Mutating a nanobody against a Propionivibrio hemerythrin

The target is a hemerythrin from Propionivibrio, a member of a family of helical proteins known for holding a pair of iron atoms. The sequence used here may be just one domain of the protein.

Target sequence: MALMSWSPQLGIGDTTIDAEHQELFRLINTFHDHWLENRDRQEIAKVLNQLITYAQNHFQHEEAIMQRHGYPQLADHQFIHELMVDTIFKLRKSFEEHDHHLEIDTMHFVRSWLVDHIANHDFLFRNFLARKKAAA

Starting nanobody: QVQLVESGGGLVQAGGSLRLSCAASGSIADVLSVGWYRQAPGKQRELVAAIYEADFIAYADSVKGRFTISRDNAKNTVYLQMNSLKPGDTAVYYCNLIEMEDDDFDVYWGQGTQVTVSS

Predicted starting complex, target first:
């Protein structure tokens, strides 16, 4: 059972960004599944590192797109990305050092944060682009 | 369908305090997130504070140390305690809730409550 399922309503209308959001969902679910199955910790750590690297690259790519379009709230968006990156690193540290309950709580936070981020922050950028296009 | 009703806004002098309340028509115990956003005239809506799953809390940098988000699950109510208010805090404050049902999710917004901070 997946920790989170992709819903088409989360699409922001950019093919690349939407695909990247779906890959983030897949990586989170893979980490969760490996953790539940009690797989070798080296295998689980590999997926966690893939998630961290992919998330950082995705955020940088999103920010570059926003900068290219002159998005006025880029700095606010970057701050929210930094909070998520810090949290993912805490998940990695928790996995390396501590018990399964803390890891579960962190995964639930990451799930809820990602859905909220897409729905309430990335959609603001989508709406900005739509208004910019209509004015052109 | 969840309805969100904000209250507690008003006019206050700089340095003053207000407490906003957001009453939800349904349970807030197991939602993905609850939070407060604000929108000043001519600006986009911005995050003020949010509570995520496992009670992780985030604040906008501009309000850290001055605002406190909390909730009372028994009353299905989310609060925002706003201290040391500044004129730059003037905005309409919106309650937001995201819930998941059957592998889908729904986003809810309240109608907003006006906060005006005079110098």
């Amino acid at each position: 059972m997946a920790l989170m399922s992709w819903s088409p309503q989360l699409g922001i209308g950019d093919t690349t960004i939407d695909a990247e959001h779906q890959e983030l969902f897949r990586l989170i679910n893979t980490f969760h599944d490996h953790w539940l199955e009690n797989r070798d910790r080296q295998e689980i750590a590999k997926v966690l590192n893939q998630l961290i690297t992919y998330a950082q690259n995705h955020f940088q790519h999103e920010e570059a797109i926003m900068q290219r379009h002159g998005y006025p709230q880029l700095a606010d968006h970057q701050f929210i990305h930094e909070l998520m990156v810090d949290t993912i690193f805490k998940l990695r540290k928790s996995f390396e050092e501590h018990d399964h309950h803390l890891e579960i709580d962190t995964m639930h936070f990451v799930r809820s944060w990602l859905v909220d981020h897409i729905a309430n922050h990335d959609f603001l950028f989508r709406n900005f682009l739509a208004r910019k296009k209509a004015a052109a | 369908q969840v309805q969100l009703v904000e209250s507690g806004g008003g006019l206050v002098q700089a340095g003053g305090s207000l407490r906003l309340s957001c009453a939800a028509s349904g349970s807030i115990a197991d939602v993905l997130s609850v939070g407060w956003y604000r929108q000043a005239p001519g600006k986009q809506r911005e995050l003020v504070a949010a509570i995520y799953e496992a009670d992780f809390i985030a604040y906008a940098d501009s309000v850290k140390g001055r605002f406190t988000i909390s909730r009372d699950n028994a009353k299905n109510t989310v609060y925002l305690q706003m201290n040391s208010l500044k004129p730059g805090d003037t905005a309409v404050y919106y309650c937001n809730l995201i819930e998941m049902e059957d592998d889908d999710f729904d986003v809810y917004w309240g109608q907003g409550t006006q906060v005006t901070v005079s110098s």

Residues are numbered sequentially along each chain, not by an antibody numbering scheme. All structures and binding outcomes described here are computational predictions, and none is measured in an assay.

The site is mostly helical. It centers on target residues D105 to H121, a stretch that mixes the hydrophobic F109, W113 and V115 with the polar R111, S112, D116 and N120, and it extends to the N-terminal segment around S7, Q9 and L10. The nanobody meets the helical stretch with CDR2, parts of CDR1 and CDR3, and framework residues such as Y37 and W109. CDR3 also reaches the N-terminal segment. Each round mutates the incumbent, the best design so far, and is compared with it.

Round 1. Y59E leaves predicted binding about where it is. Binder position 59, in CDR2, only grazes target F79, whether it holds tyrosine or glutamate. Trading an aromatic ring for a negative charge is a big chemical change, but it probably counts for little so far out on the rim. The starting design remains the incumbent.

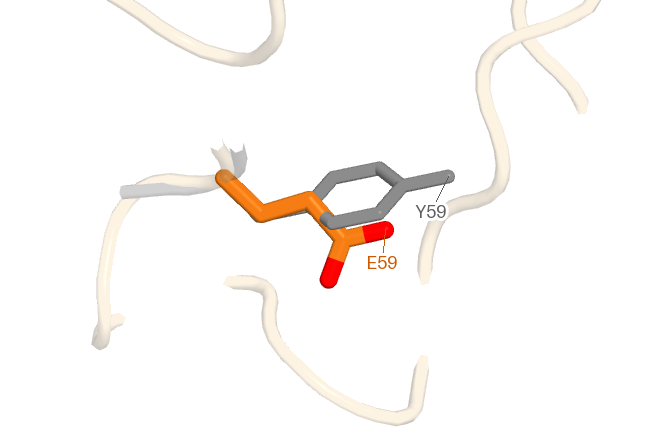
Y59E, with no target residue near enough to draw; in the close-ups the old side chain is gray, the new one orange and target residues blue. Throughout, dashed lines are the polar contacts of just the one model drawn; the description keeps to bonds found in a majority of the models.

Round 2. Y52Q is predicted to bind much more weakly. In the incumbent, Y52 of CDR2 lies against target F109, S112, W113 and D116 and hydrogen bonds to D116. Tyrosine suits this mixed surface, offering a ring to the aromatic residues and a hydroxyl to the carboxylate. Glutamine can donate a hydrogen bond but has no ring, which may be why the variant has no reliable pose. Y52 stays.

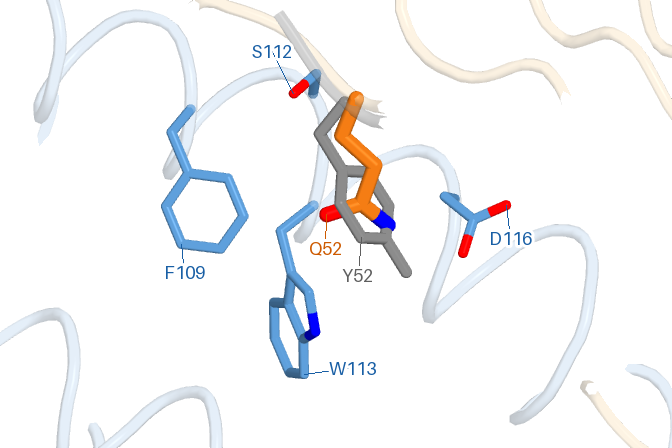
Y52Q laid onto the earlier design's pose, with target F109, S112, W113 and D116.

Round 3. Y52W/I98F comes out far behind in the prediction. Tryptophan keeps an aromatic surface at binder position 52, but it is larger and lacks the hydroxyl. In CDR3, phenylalanine replaces an isoleucine that rests against target D116. Two bulkier residues near the same aspartate could crowd the interface, but with no trustworthy pose and both changed together, neither can be blamed alone. Both are discarded.

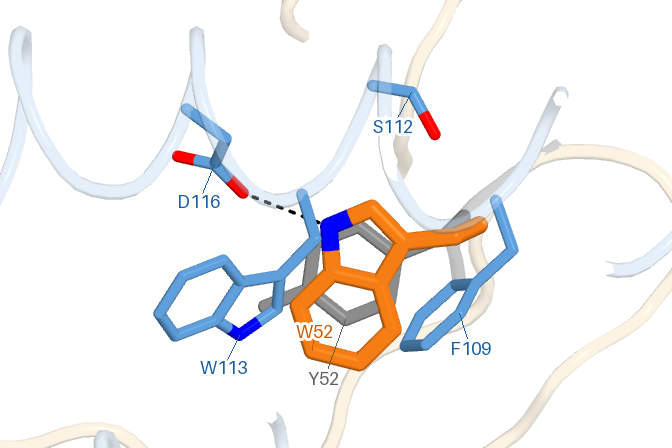
Y52W, with target F109, S112, W113 and D116.

Round 4. Y52D/A54V is a far poorer predicted binder, and the nanobody is modelled in a different pose. Binder D52 now hydrogen bonds to target T16 and H61 and sits against the like charge of D14. Binder V54 touches target A64, I65 and R68, whereas A54 lay against target D105. In the original pose, an aspartate at 52 would lose the ring contacts and face the negative D116, a plausible reason for the move, although the valine's share is unknown. The incumbent is unchanged.

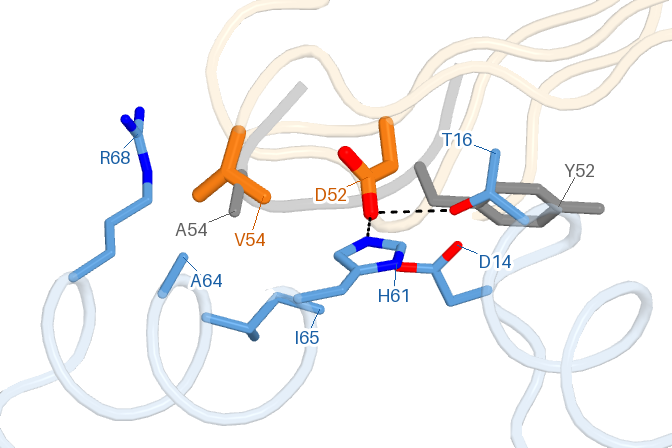
Y52D/A54V, with the old binder laid onto the new pose and target D14, T16, H61, A64, I65 and R68 drawn.

Round 5. F105W comes out behind in the prediction. Binder F105, in CDR3, rests on target L10 and V115 while its backbone hydrogen bonds to Q9. Tryptophan keeps both hydrophobic contacts and adds a hydrogen bond to the backbone of target S5. However, the bond to Q9 disappears, as does the one between binder D104 and target S7. The larger ring seems to shift the loop, costing more than the new bond returns, and it is not kept.

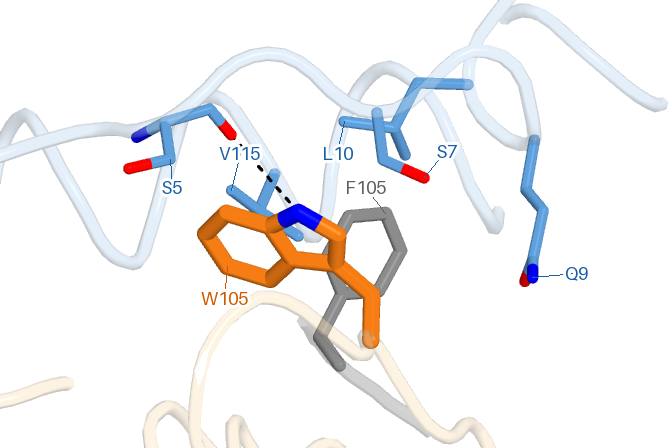
F105W, with target S5, S7, Q9, L10 and V115.

Round 6. Y52N is computed to be strongly unfavorable, and no dependable pose emerges. Asparagine is polar like glutamine but shorter, so it is unlikely to cover target F109 and W113 while also reaching D116, as the binder's tyrosine does. An amide appears to be no substitute for the phenol ring, and Y52 is retained.

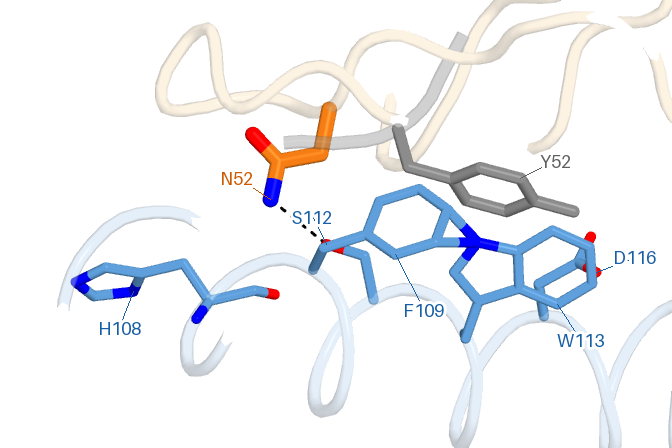
Y52N, with target H108, F109, S112, W113 and D116.

Round 7. With F56Y, the prediction is essentially a tie. Binder F56, in CDR2, lies against target D105 and F109. Tyrosine preserves the contact with F109 and gains a hydrogen bond to T106, but no longer rests on D105. The gain and loss may cancel, and a new hydrogen bond need not improve a design. The incumbent keeps F56.

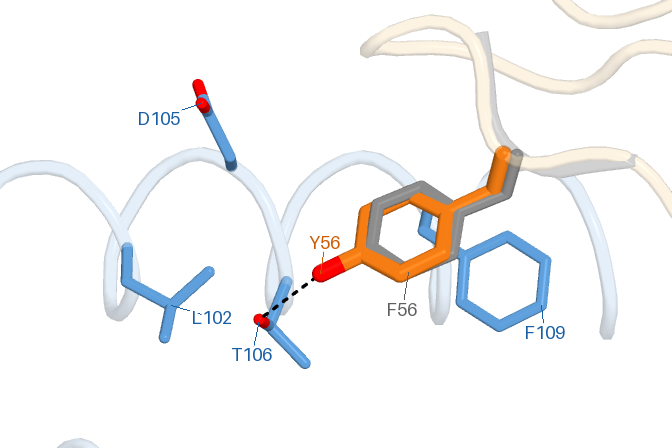
F56Y, with target L102, D105, T106 and F109.

Round 8. Y52G falls far behind in the prediction and cannot be placed on the target with confidence. Glycine removes the binder's side chain altogether, leaving nothing to cover target F109 and W113 or bond to D116, and it may also loosen CDR2. Since glycine adds neither bulk nor charge, the result suggests that the tyrosine itself supplies something the interface needs. The mutation is dropped.

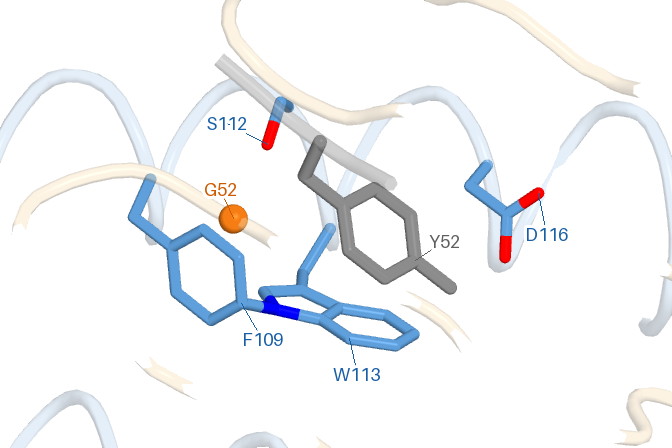
Y52G, with target F109, S112, W113 and D116.

Round 9. F105N makes a much poorer predicted binder. The asparagine still touches target L10 and V115, but target Q9 loses its hydrogen bonds to both the binder's backbone at 105 and binder D104. A small polar amide is probably a poor partner for two aliphatic side chains and may hold the loop less firmly than a ring. Touching the same residues does not mean fitting them equally well. F105 stays for the next round.

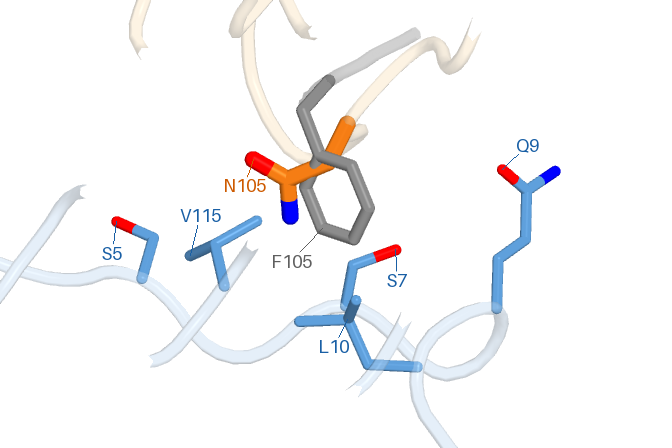
F105N, with target S5, S7, Q9, L10 and V115.

Round 10. For L32Q/I98S, predicted binding is far weaker, with no credible pose. Binder L32, in CDR1, normally lies against target S112 and V115, and binder I98 against D116. Both mutations replace hydrophobic side chains with polar ones over the middle of the helix. Lost packing is a reasonable explanation, though the pair does not show which position matters more. Neither is carried forward.

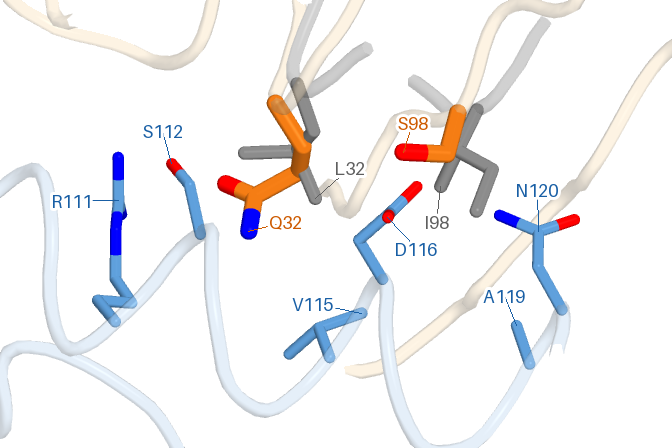
L32Q/I98S, with target R111, S112, V115, D116, A119 and N120.

Round 11. F105D is computed to be highly unfavorable. No pose is reliable enough to show new contacts, but the old ones suggest a cause. A carboxylate against target L10 and V115 would give up water without finding a charged partner. It would also add to an already acidic run in the binder's CDR3. The incumbent stands.

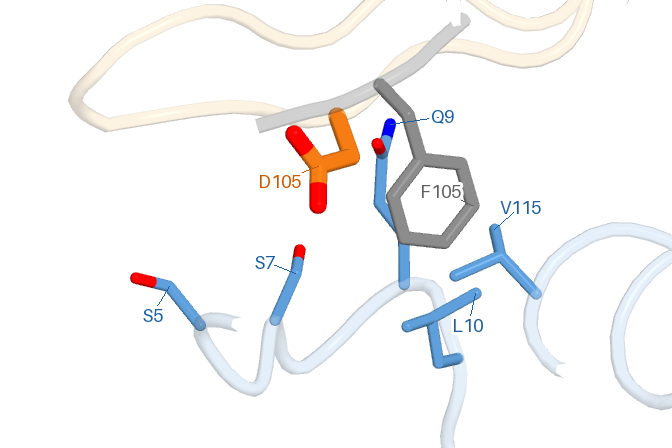
F105D, with target S5, S7, Q9, L10 and V115.

Round 12. F105Y is predicted to bind more tightly. Tyrosine keeps the phenylalanine's contacts with target L10 and V115 and its backbone hydrogen bond to Q9. It adds a hydrogen bond to the backbone of target S5 and contacts with S5 and S7, while binder D103 gains its own bond to S5. Tryptophan also reached S5, but at the expense of other bonds. Tyrosine seems to win by adding a polar tip to a ring that already fits. This variant becomes the incumbent.

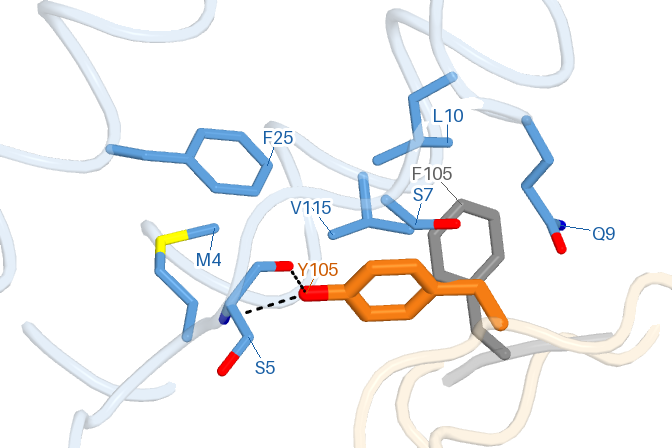
F105Y, with target M4, S5, S7, Q9, L10, F25 and V115.

Round 13. D103E makes no appreciable difference to predicted binding. In CDR3, the longer glutamate keeps the charge and still touches target S5, but it loses the aspartate's hydrogen bond to that serine. This suggests that the bond contributes little, and that the previous round's gain owes more to the tyrosine's own contacts. D103 is kept.

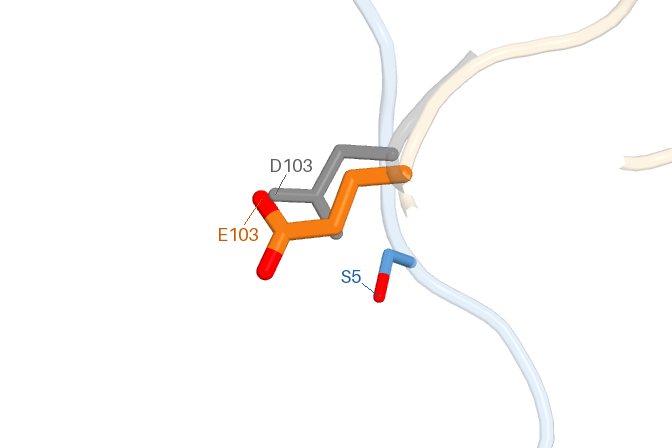
D103E, with target S5.

Round 14. E53L/F56L comes out far behind in the prediction. Binder E53, in CDR2, forms a salt bridge with target R111. Leucine keeps the contacts with H108 and S112 and the backbone hydrogen bond to S112, and it touches R111, but it cannot pair with the charge. At binder position 56, the phenylalanine in this incumbent lies against target D105, T106 and F109, whereas leucine reaches only F109. Either the lost salt bridge or the lost ring could account for the drop, or both. The pair is rejected.

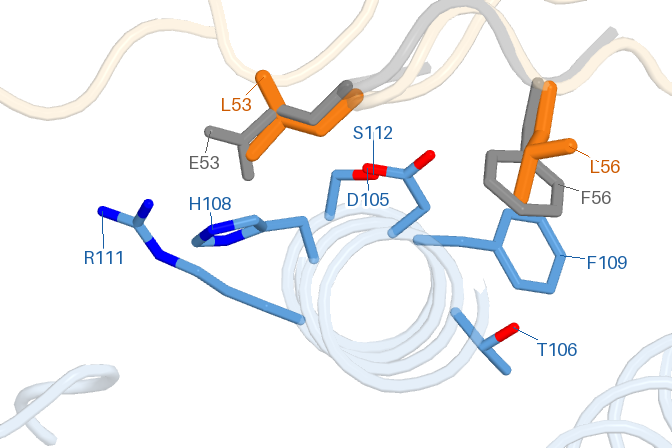
E53L/F56L, with target D105, T106, H108, F109, R111 and S112.

Round 15. I28L comes out level with the incumbent in the prediction. Neither isoleucine nor leucine at this CDR1 position makes a lasting contact with the target. Exchanging similar side chains away from the interface would be expected to do little, and I28 remains.

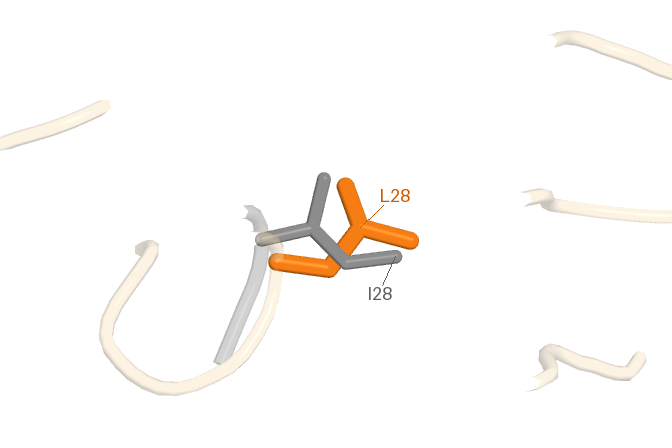
I28L, with no target residue near enough to draw.

Round 16. A58Q/D106Y is a better predicted binder. Binder A58, in CDR2, has no stable contact with the target, but the longer glutamine reaches target W113 and hydrogen bonds to it. In CDR3, binder D106 only brushes target Q9, and the tyrosine replacing it makes no persistent contact. The new bond is the most visible explanation, but removing a charge or altering the loop at 106 could also help, and neither mutation is tested alone. Both are carried forward.

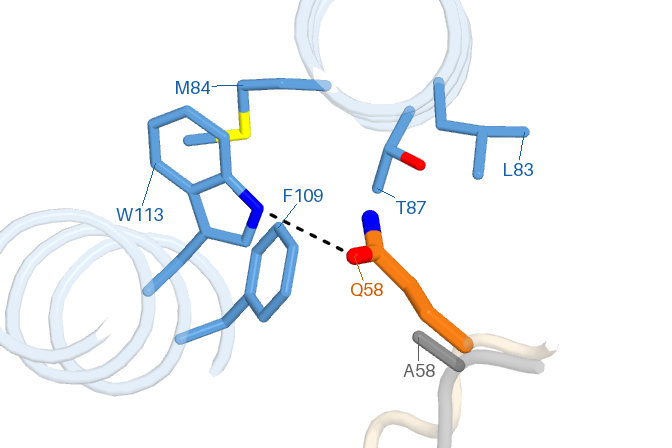
A58Q, with target L83, M84, T87, F109 and W113.

The best design overall is A58Q/F105Y/D106Y. It comes out far ahead of the starting nanobody in the prediction, and its interface is modelled with confidence.

Final nanobody: QVQLVESGGGLVQAGGSLRLSCAASGSIADVLSVGWYRQAPGKQRELVAAIYEADFIQYADSVKGRFTISRDNAKNTVYLQMNSLKPGDTAVYYCNLIEMEDDDYYVYWGQGTQVTVSS

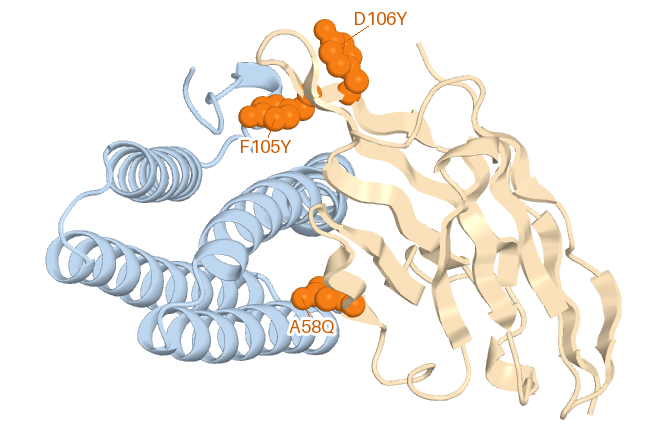
The final complex, with the target pale blue, the binder pale orange and the side chains that differ from the start as orange spheres.

The predictions favor a binder that holds two patches of this target with tyrosines. Binder Y52 covers target F109, S112 and W113 and hydrogen bonds to D116, and every variant that replaces it falls far behind. Binder Y105 lies on target L10 and V115, also touches S7 and F25 in the final model, and bonds to the backbone of S5. At that position tyrosine is preferred to phenylalanine, tryptophan is poorer, and asparagine and aspartate are much poorer.

Around these, the predictions favor keeping aliphatic side chains at binder positions 32 and 98, a glutamate at 53 facing target R111, and a glutamine at 58 reaching target W113, alongside Y106. All of that evidence comes from paired mutations. Position 56 takes phenylalanine or tyrosine against target F109. Binder Y37 and N96 add hydrogen bonds around target D116, N120 and H121, though neither is tested, while positions 28, 59 and 103 tolerate the substitutions tried. The changes to avoid, by these predictions, are replacing either central ring with a small or charged residue, enlarging it to tryptophan, and gaining one hydrogen bond at the cost of the loop's existing fit.